Mutational analysis of a minibinder against SKA complex subunit 1

Target, SKA complex subunit 1 (Amniota): MRGRLTLAQINTTLQALHAAAASKYKILHQNPKSMPTAVCSLYHRFQEEETKETKGEIFVVEADLKEFTQLKMDKRFHTILNVLRHCQRVREVRGGRLVRYVLC

Starting binder: MSKRVKRLLRKFARRYGHISERILERRFRRLARYFKENGLGDSEEDLEEIAKIFIALFPPKNQ

All structures and outcomes described here were predicted by computation, and none was measured experimentally.

1. In the P60G variant, predicted recognition of the target was better than in the starting design. Neither proline nor glycine at this loop position made a stable contact. However, the neighbouring binder residues Phe58 and Pro59 gained packing on target Cys87 and Gln88, respectively, while binder Arg27 lost its packing on Gln88. A more flexible backbone may have let the loop settle against the target. This mutant became the current lead.

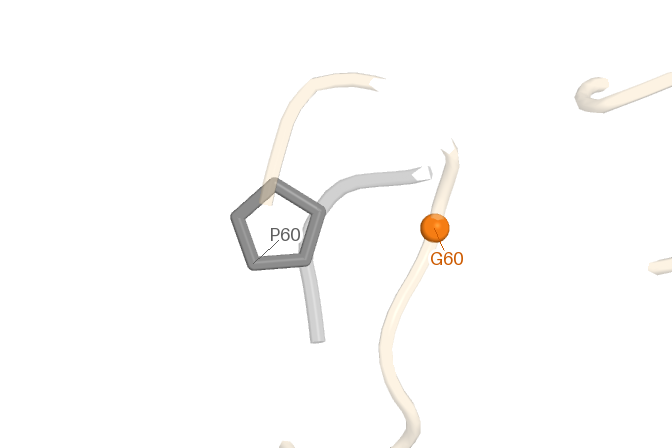
Binder mutation P60G, with no target residue near enough to draw; close-ups show old side chains in gray, new ones in orange and target residues in blue. Throughout, dashed lines are the polar contacts of just the one model drawn; the text counts only contacts that most of the models share.

2. With F35Y applied, modelled binding was maintained at about the level of the current lead. The ring, on binder helix 2, stayed against target Val83 but left Met1, and binder Leu40 gained packing on target Thr79. The added hydroxyl seemed tolerated without offering an advantage, and the mutation was not kept.

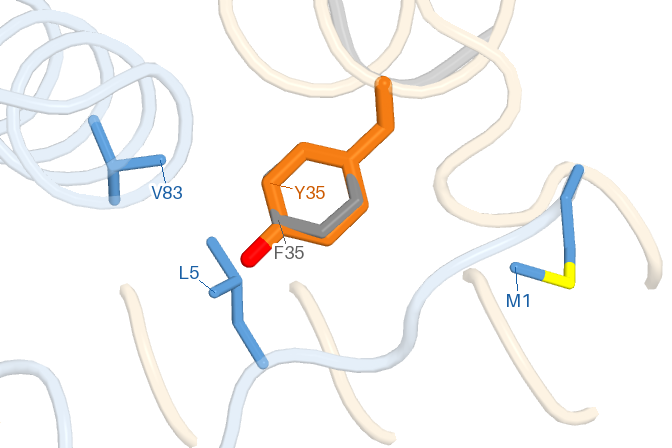
F35Y with target Met1, Leu5 and Val83.

3. Carrying R27Q/E49S/F58L, the binder was predicted to be impaired in binding relative to the current lead. In the binder's loop, Phe58 had packed on target Cys87 and Gln88, whereas leucine only grazed Cys87 and Arg89. On helix 3, Ser49 lost the glutamate's contact with target Met1. Gln27 gained a hydrogen bond to target Gln88 and Leu40 packed on target Gly3, but these gains apparently did not offset the losses. The mutant was set aside.

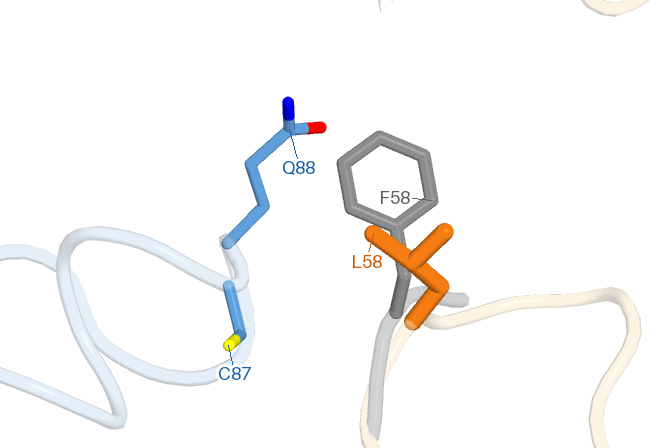
F58L with target Cys87 and Gln88.

4. In the L40E/F54L/L57F variant, predicted recognition was far poorer. On binder helix 3, Phe57 kept the leucine's packing on target Leu7, Ile10 and Cys87 and its backbone hydrogen bond to Arg89, and also reached Asn11, Leu14 and Leu84. Binder Leu54 packed on target Cys87, and Glu40 remained peripheral. Binder Phe58 and Pro59, however, lost their packing on target Cys87 and Arg89, respectively. The bulkier residue 57 may have displaced the loop, although its effect was not isolated. The current lead was retained.

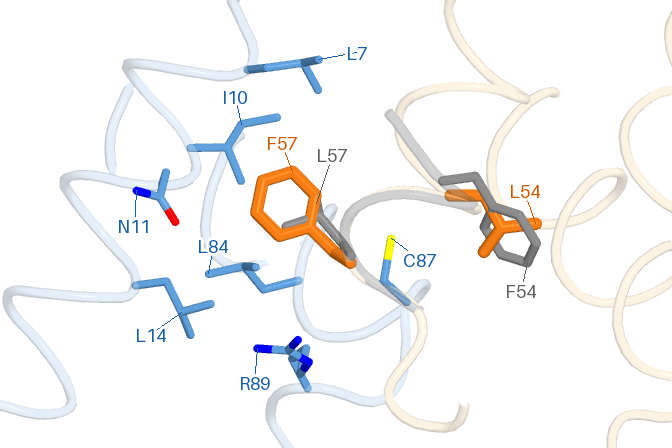
L57F and F54L with target Leu7, Ile10, Asn11, Leu14, Leu84, Cys87 and Arg89.

5. With R30F/E49Q/F58M applied, binding was expected to be greatly reduced. Binder Met58 held target Cys87 but, unlike phenylalanine, not Gln88, from which binder Pro59 also withdrew. Gln49 lost the contact with target Met1, and residue 30 still only skimmed target His86. A new hydrogen bond from binder Arg27 to target Gln88 did not rescue the mutant, suggesting that packing there may matter more than a polar link. None of the mutations was kept.

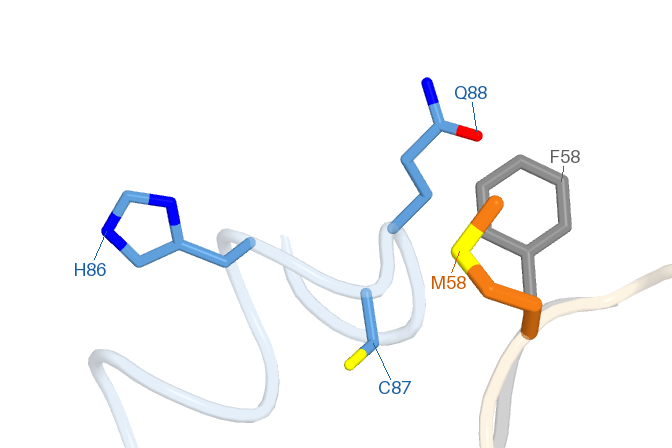
F58M with target His86, Cys87 and Gln88.

6. Carrying L31F/Y34K/F58L, the binder was severely impaired in predicted binding. It could not be placed reliably on the target, so new contacts could not be assigned. In the current lead, Leu31 packed on target Val83 and His86, while Tyr34 packed on target Asn82 and His86 and hydrogen-bonded to Asn82. Enlarging one and charging the other plausibly spoiled the fit of helix 2, compounded by removal of the ring at 58. The mutant was discarded.

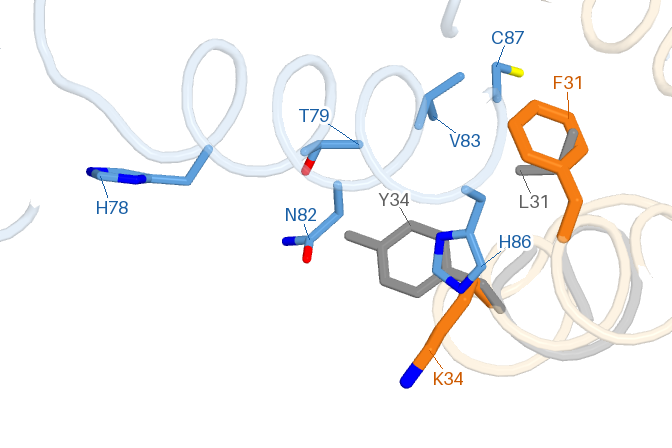
L31F and Y34K, laid onto the earlier design's pose, with target His78, Thr79, Asn82, Val83, His86 and Cys87.

7. In the D46E variant, modelled recognition was far poorer. Asp46, on binder helix 3, had packed on target Met1, whereas glutamate found no stable partner, and binder Phe58 lost its packing on target Cys87. The charge was unchanged, and these modest contact differences did not explain so large a decline. Asp46 was retained.

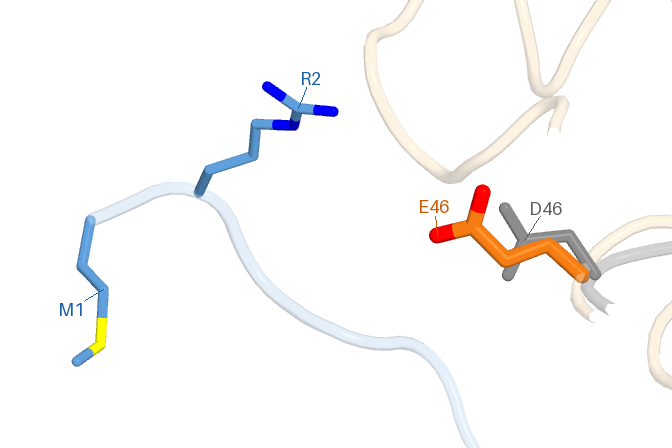
D46E with target Met1 and Arg2.

8. With Y34W applied, predicted binding was sharply reduced. Tryptophan still packed on target Asn82 and His86 and added Thr79, but lacked the tyrosine's hydrogen bond to Asn82. Binder Ile50 gained contact with target Met1. Since packing was preserved, the larger indole may simply have fitted awkwardly against the target helix. The current lead was unchanged.

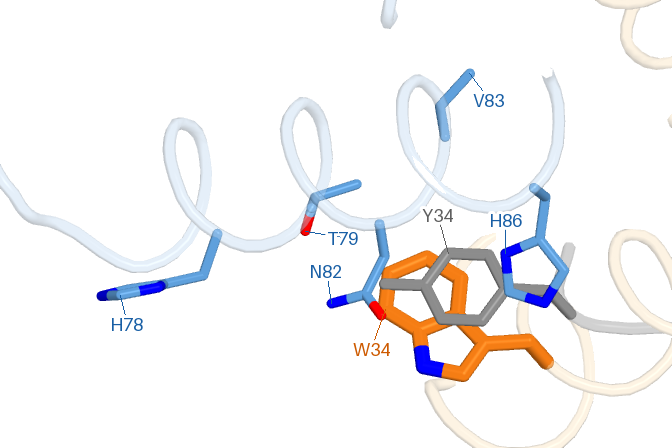
Y34W with target His78, Thr79, Asn82, Val83 and His86.

9. Carrying I23R/R27M/Y34F, the binder was improved in predicted binding over the current lead. All three positions lay on helix 2. Phe34 gave up the hydrogen bond to target Asn82 but packed on Thr79 and Val83 as well as Asn82 and His86, so that bond appeared dispensable. Met27 packed on target Gln88, which arginine had only brushed. Arg23 made no stable contact, and binder Phe58 lost its packing on target Cys87. Closer nonpolar packing was a plausible cause, though no single mutation could be credited. This mutant, which included P60G, became the current lead.

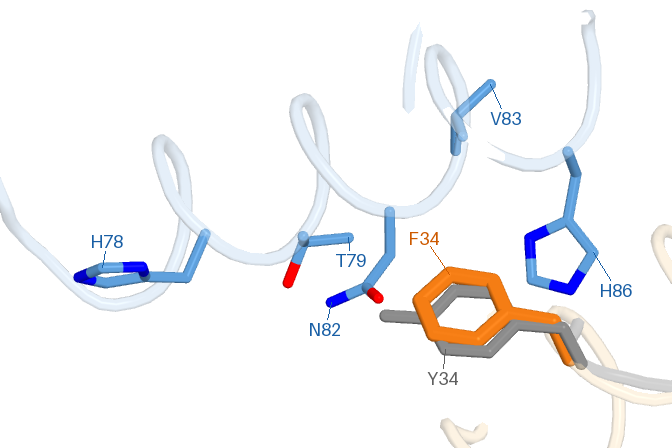
Y34F with target His78, Thr79, Asn82, Val83 and His86.

10. In the F35Y/N38Q/A56N variant, predicted recognition was essentially intact. Binder Tyr35 again kept target Val83, while the phenylalanine's contact with target Leu5 passed to binder Leu40. Gln38 lightly touched target Lys75 and Thr79, and Asn56 packed on target Leu7 as alanine had. Binder Leu57 lost target Leu84. These positions seemed to tolerate polar groups without clear benefit, and the mutations were not kept.

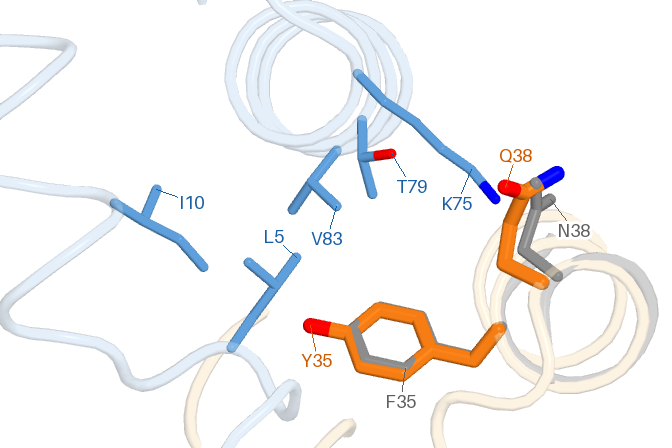
F35Y and N38Q with target Leu5, Ile10, Lys75, Thr79 and Val83.

11. With L40Q/E49W/F54I applied, modelled binding was greatly reduced. Binder Trp49, replacing an unengaged glutamate, packed on target Arg4 and Leu5 and hydrogen-bonded to the Leu5 backbone, while Gln40 packed on target Met1. Binder Glu45 formed a salt bridge with target Arg4, and Arg23 and Met27 engaged target Gln88 and Cys87, respectively. Yet Ile54 scarcely reached Cys87, where phenylalanine had packed, and binder Phe34, Leu57 and Phe58 lost target Val83, Leu84 and Gln88, respectively. Gains at the edge apparently could not replace central packing, and the current lead was retained.

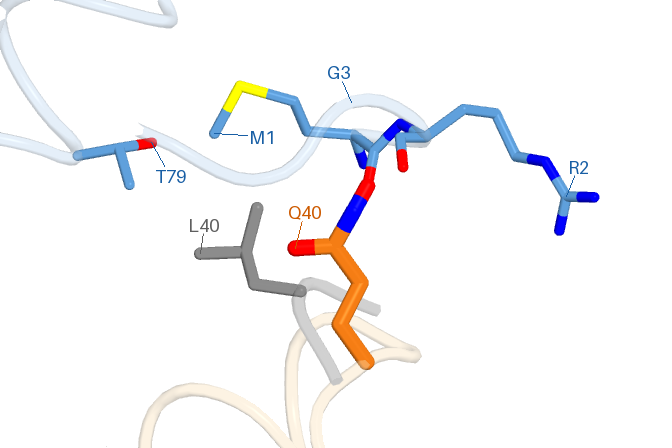
L40Q with target Met1, Arg2, Gly3 and Thr79.

12. Carrying F54V/A56V/L57G, the binder was strongly impaired in predicted binding. Glycine removed the side chain that had packed on target Leu7, Ile10, Leu84 and Cys87, and Val54 no longer packed on Cys87. The binder shifted: Val56 moved from target Leu7 to Leu14, Gln15 and His18 and took over the backbone hydrogen bond to Arg89, while Phe58 and Pro59 left target Gln88. Helix 3 had probably lost its hydrophobic anchor. The mutant was discarded.

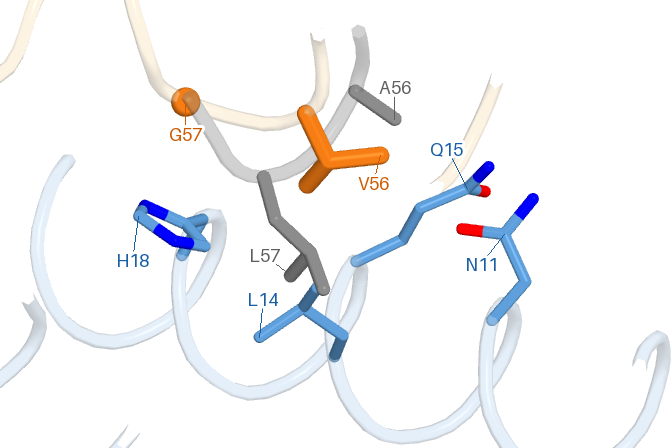
L57G and A56V, with the old binder laid onto the new pose, beside target Asn11, Leu14, Gln15 and His18.

13. In the G41A variant, recognition was predicted to be about the same as in the current lead. This binder loop position made no stable target contact with either residue, consistent with a neutral effect of the added methyl group. The mutation was not adopted.

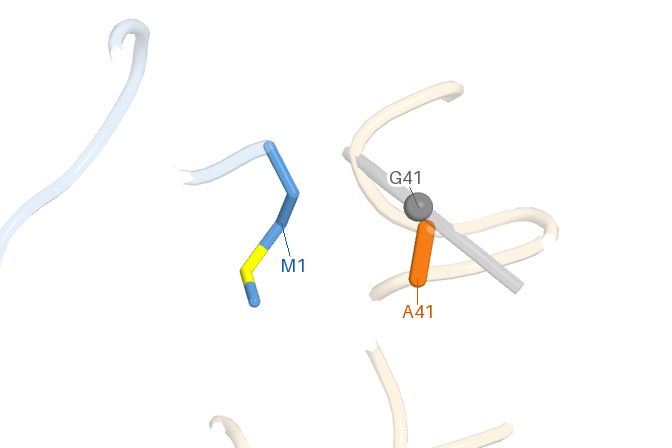
G41A with target Met1.

14. With L40R applied, binding was expected to be roughly maintained. Leu40, in the same binder loop, had only grazed target Gly3, Arg4 and Thr79, whereas arginine hydrogen-bonded to the backbone of target Leu5. Such a peripheral bond may gain little in competition with water. Leu40 was retained.

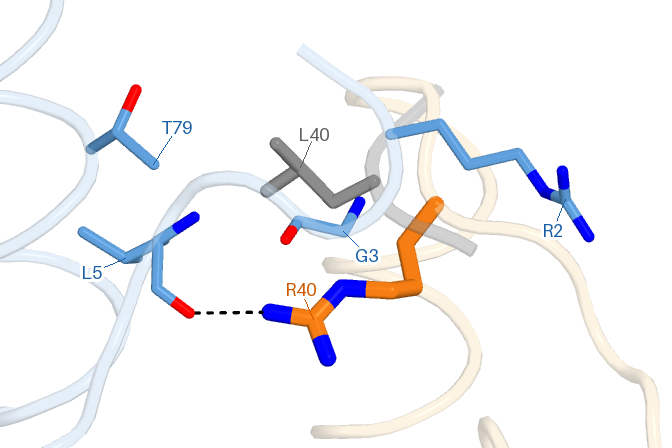
L40R with target Arg2, Gly3, Leu5 and Thr79.

15. Carrying E49Q/I53L/L57V, the binder was impaired in modelled binding relative to the current lead. Val57 kept target Ile10, Cys87 and the backbone hydrogen bond to Arg89 but no longer reached Leu7 or Leu84. Binder Leu53 packed on target Ile10 in addition to Leu7, and residue 49 remained unengaged. The shorter valine probably underfilled the hydrophobic site, although it was not tested alone. The mutations were not kept.

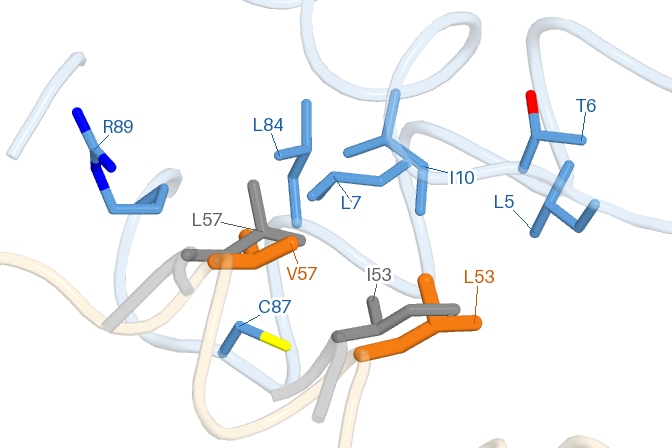
L57V and I53L with target Leu5, Thr6, Leu7, Ile10, Leu84, Cys87 and Arg89.

16. In the G39E/D46T/F54M variant, predicted recognition was far poorer. Binder positions 39 and 46 had no stable contacts before or after, and Met54 still packed on target Cys87. Binder Ile53 gained target Ile10, but Met27, Phe35 and Leu57 lost target Gln88, Val83 and Leu84, respectively. These losses on both helices suggested an indirect change in how the binder sat, which could not be traced to one mutation. The current lead was retained.

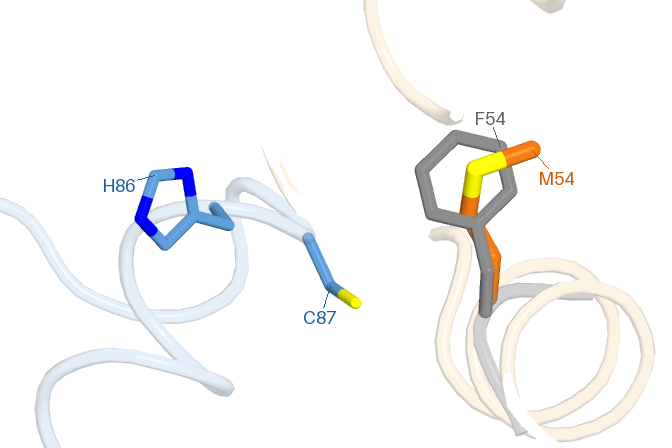
F54M with target His86 and Cys87.

The best design overall was mutant 9, carrying I23R/R27M/Y34F/P60G. Its interface was modelled with confidence, and its predicted binding was far better than that of the starting design.

Final binder: MSKRVKRLLRKFARRYGHISERRLERMFRRLARFFKENGLGDSEEDLEEIAKIFIALFPGKNQ

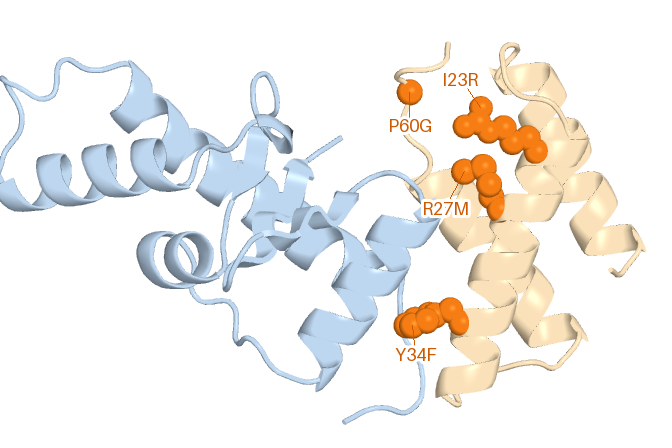
The whole final complex, with the target in pale blue, the binder in pale orange and side chains that differ from the start as orange spheres.

The predictions favored a largely nonpolar binder face with closely matched side-chain sizes. On helix 2, this meant Leu31 against target Val83 and His86, Phe34 across Thr79, Asn82, Val83 and His86, and Met27 against Gln88. Position 35, over target Val83, accepted phenylalanine or tyrosine. On helix 3, Leu57 sat among target Leu7, Ile10, Leu84 and Cys87 with a backbone hydrogen bond to Arg89, supported by Ile53 and Ala56 on target Leu7 and Phe54 on Cys87. In the following loop, Phe58 and Pro59 together covered target Gln88 and Arg89, and glycine was preferred to proline at 60.

The predictions disfavored tryptophan at binder position 34 and glutamate at 46. Every mutant that replaced Leu31, Phe54, Leu57 or Phe58 also fared worse, although each carried other mutations. Extra contacts near the target's N-terminus brought no predicted advantage and did not make up for lost packing around target Val83, Leu84, Cys87 and Gln88.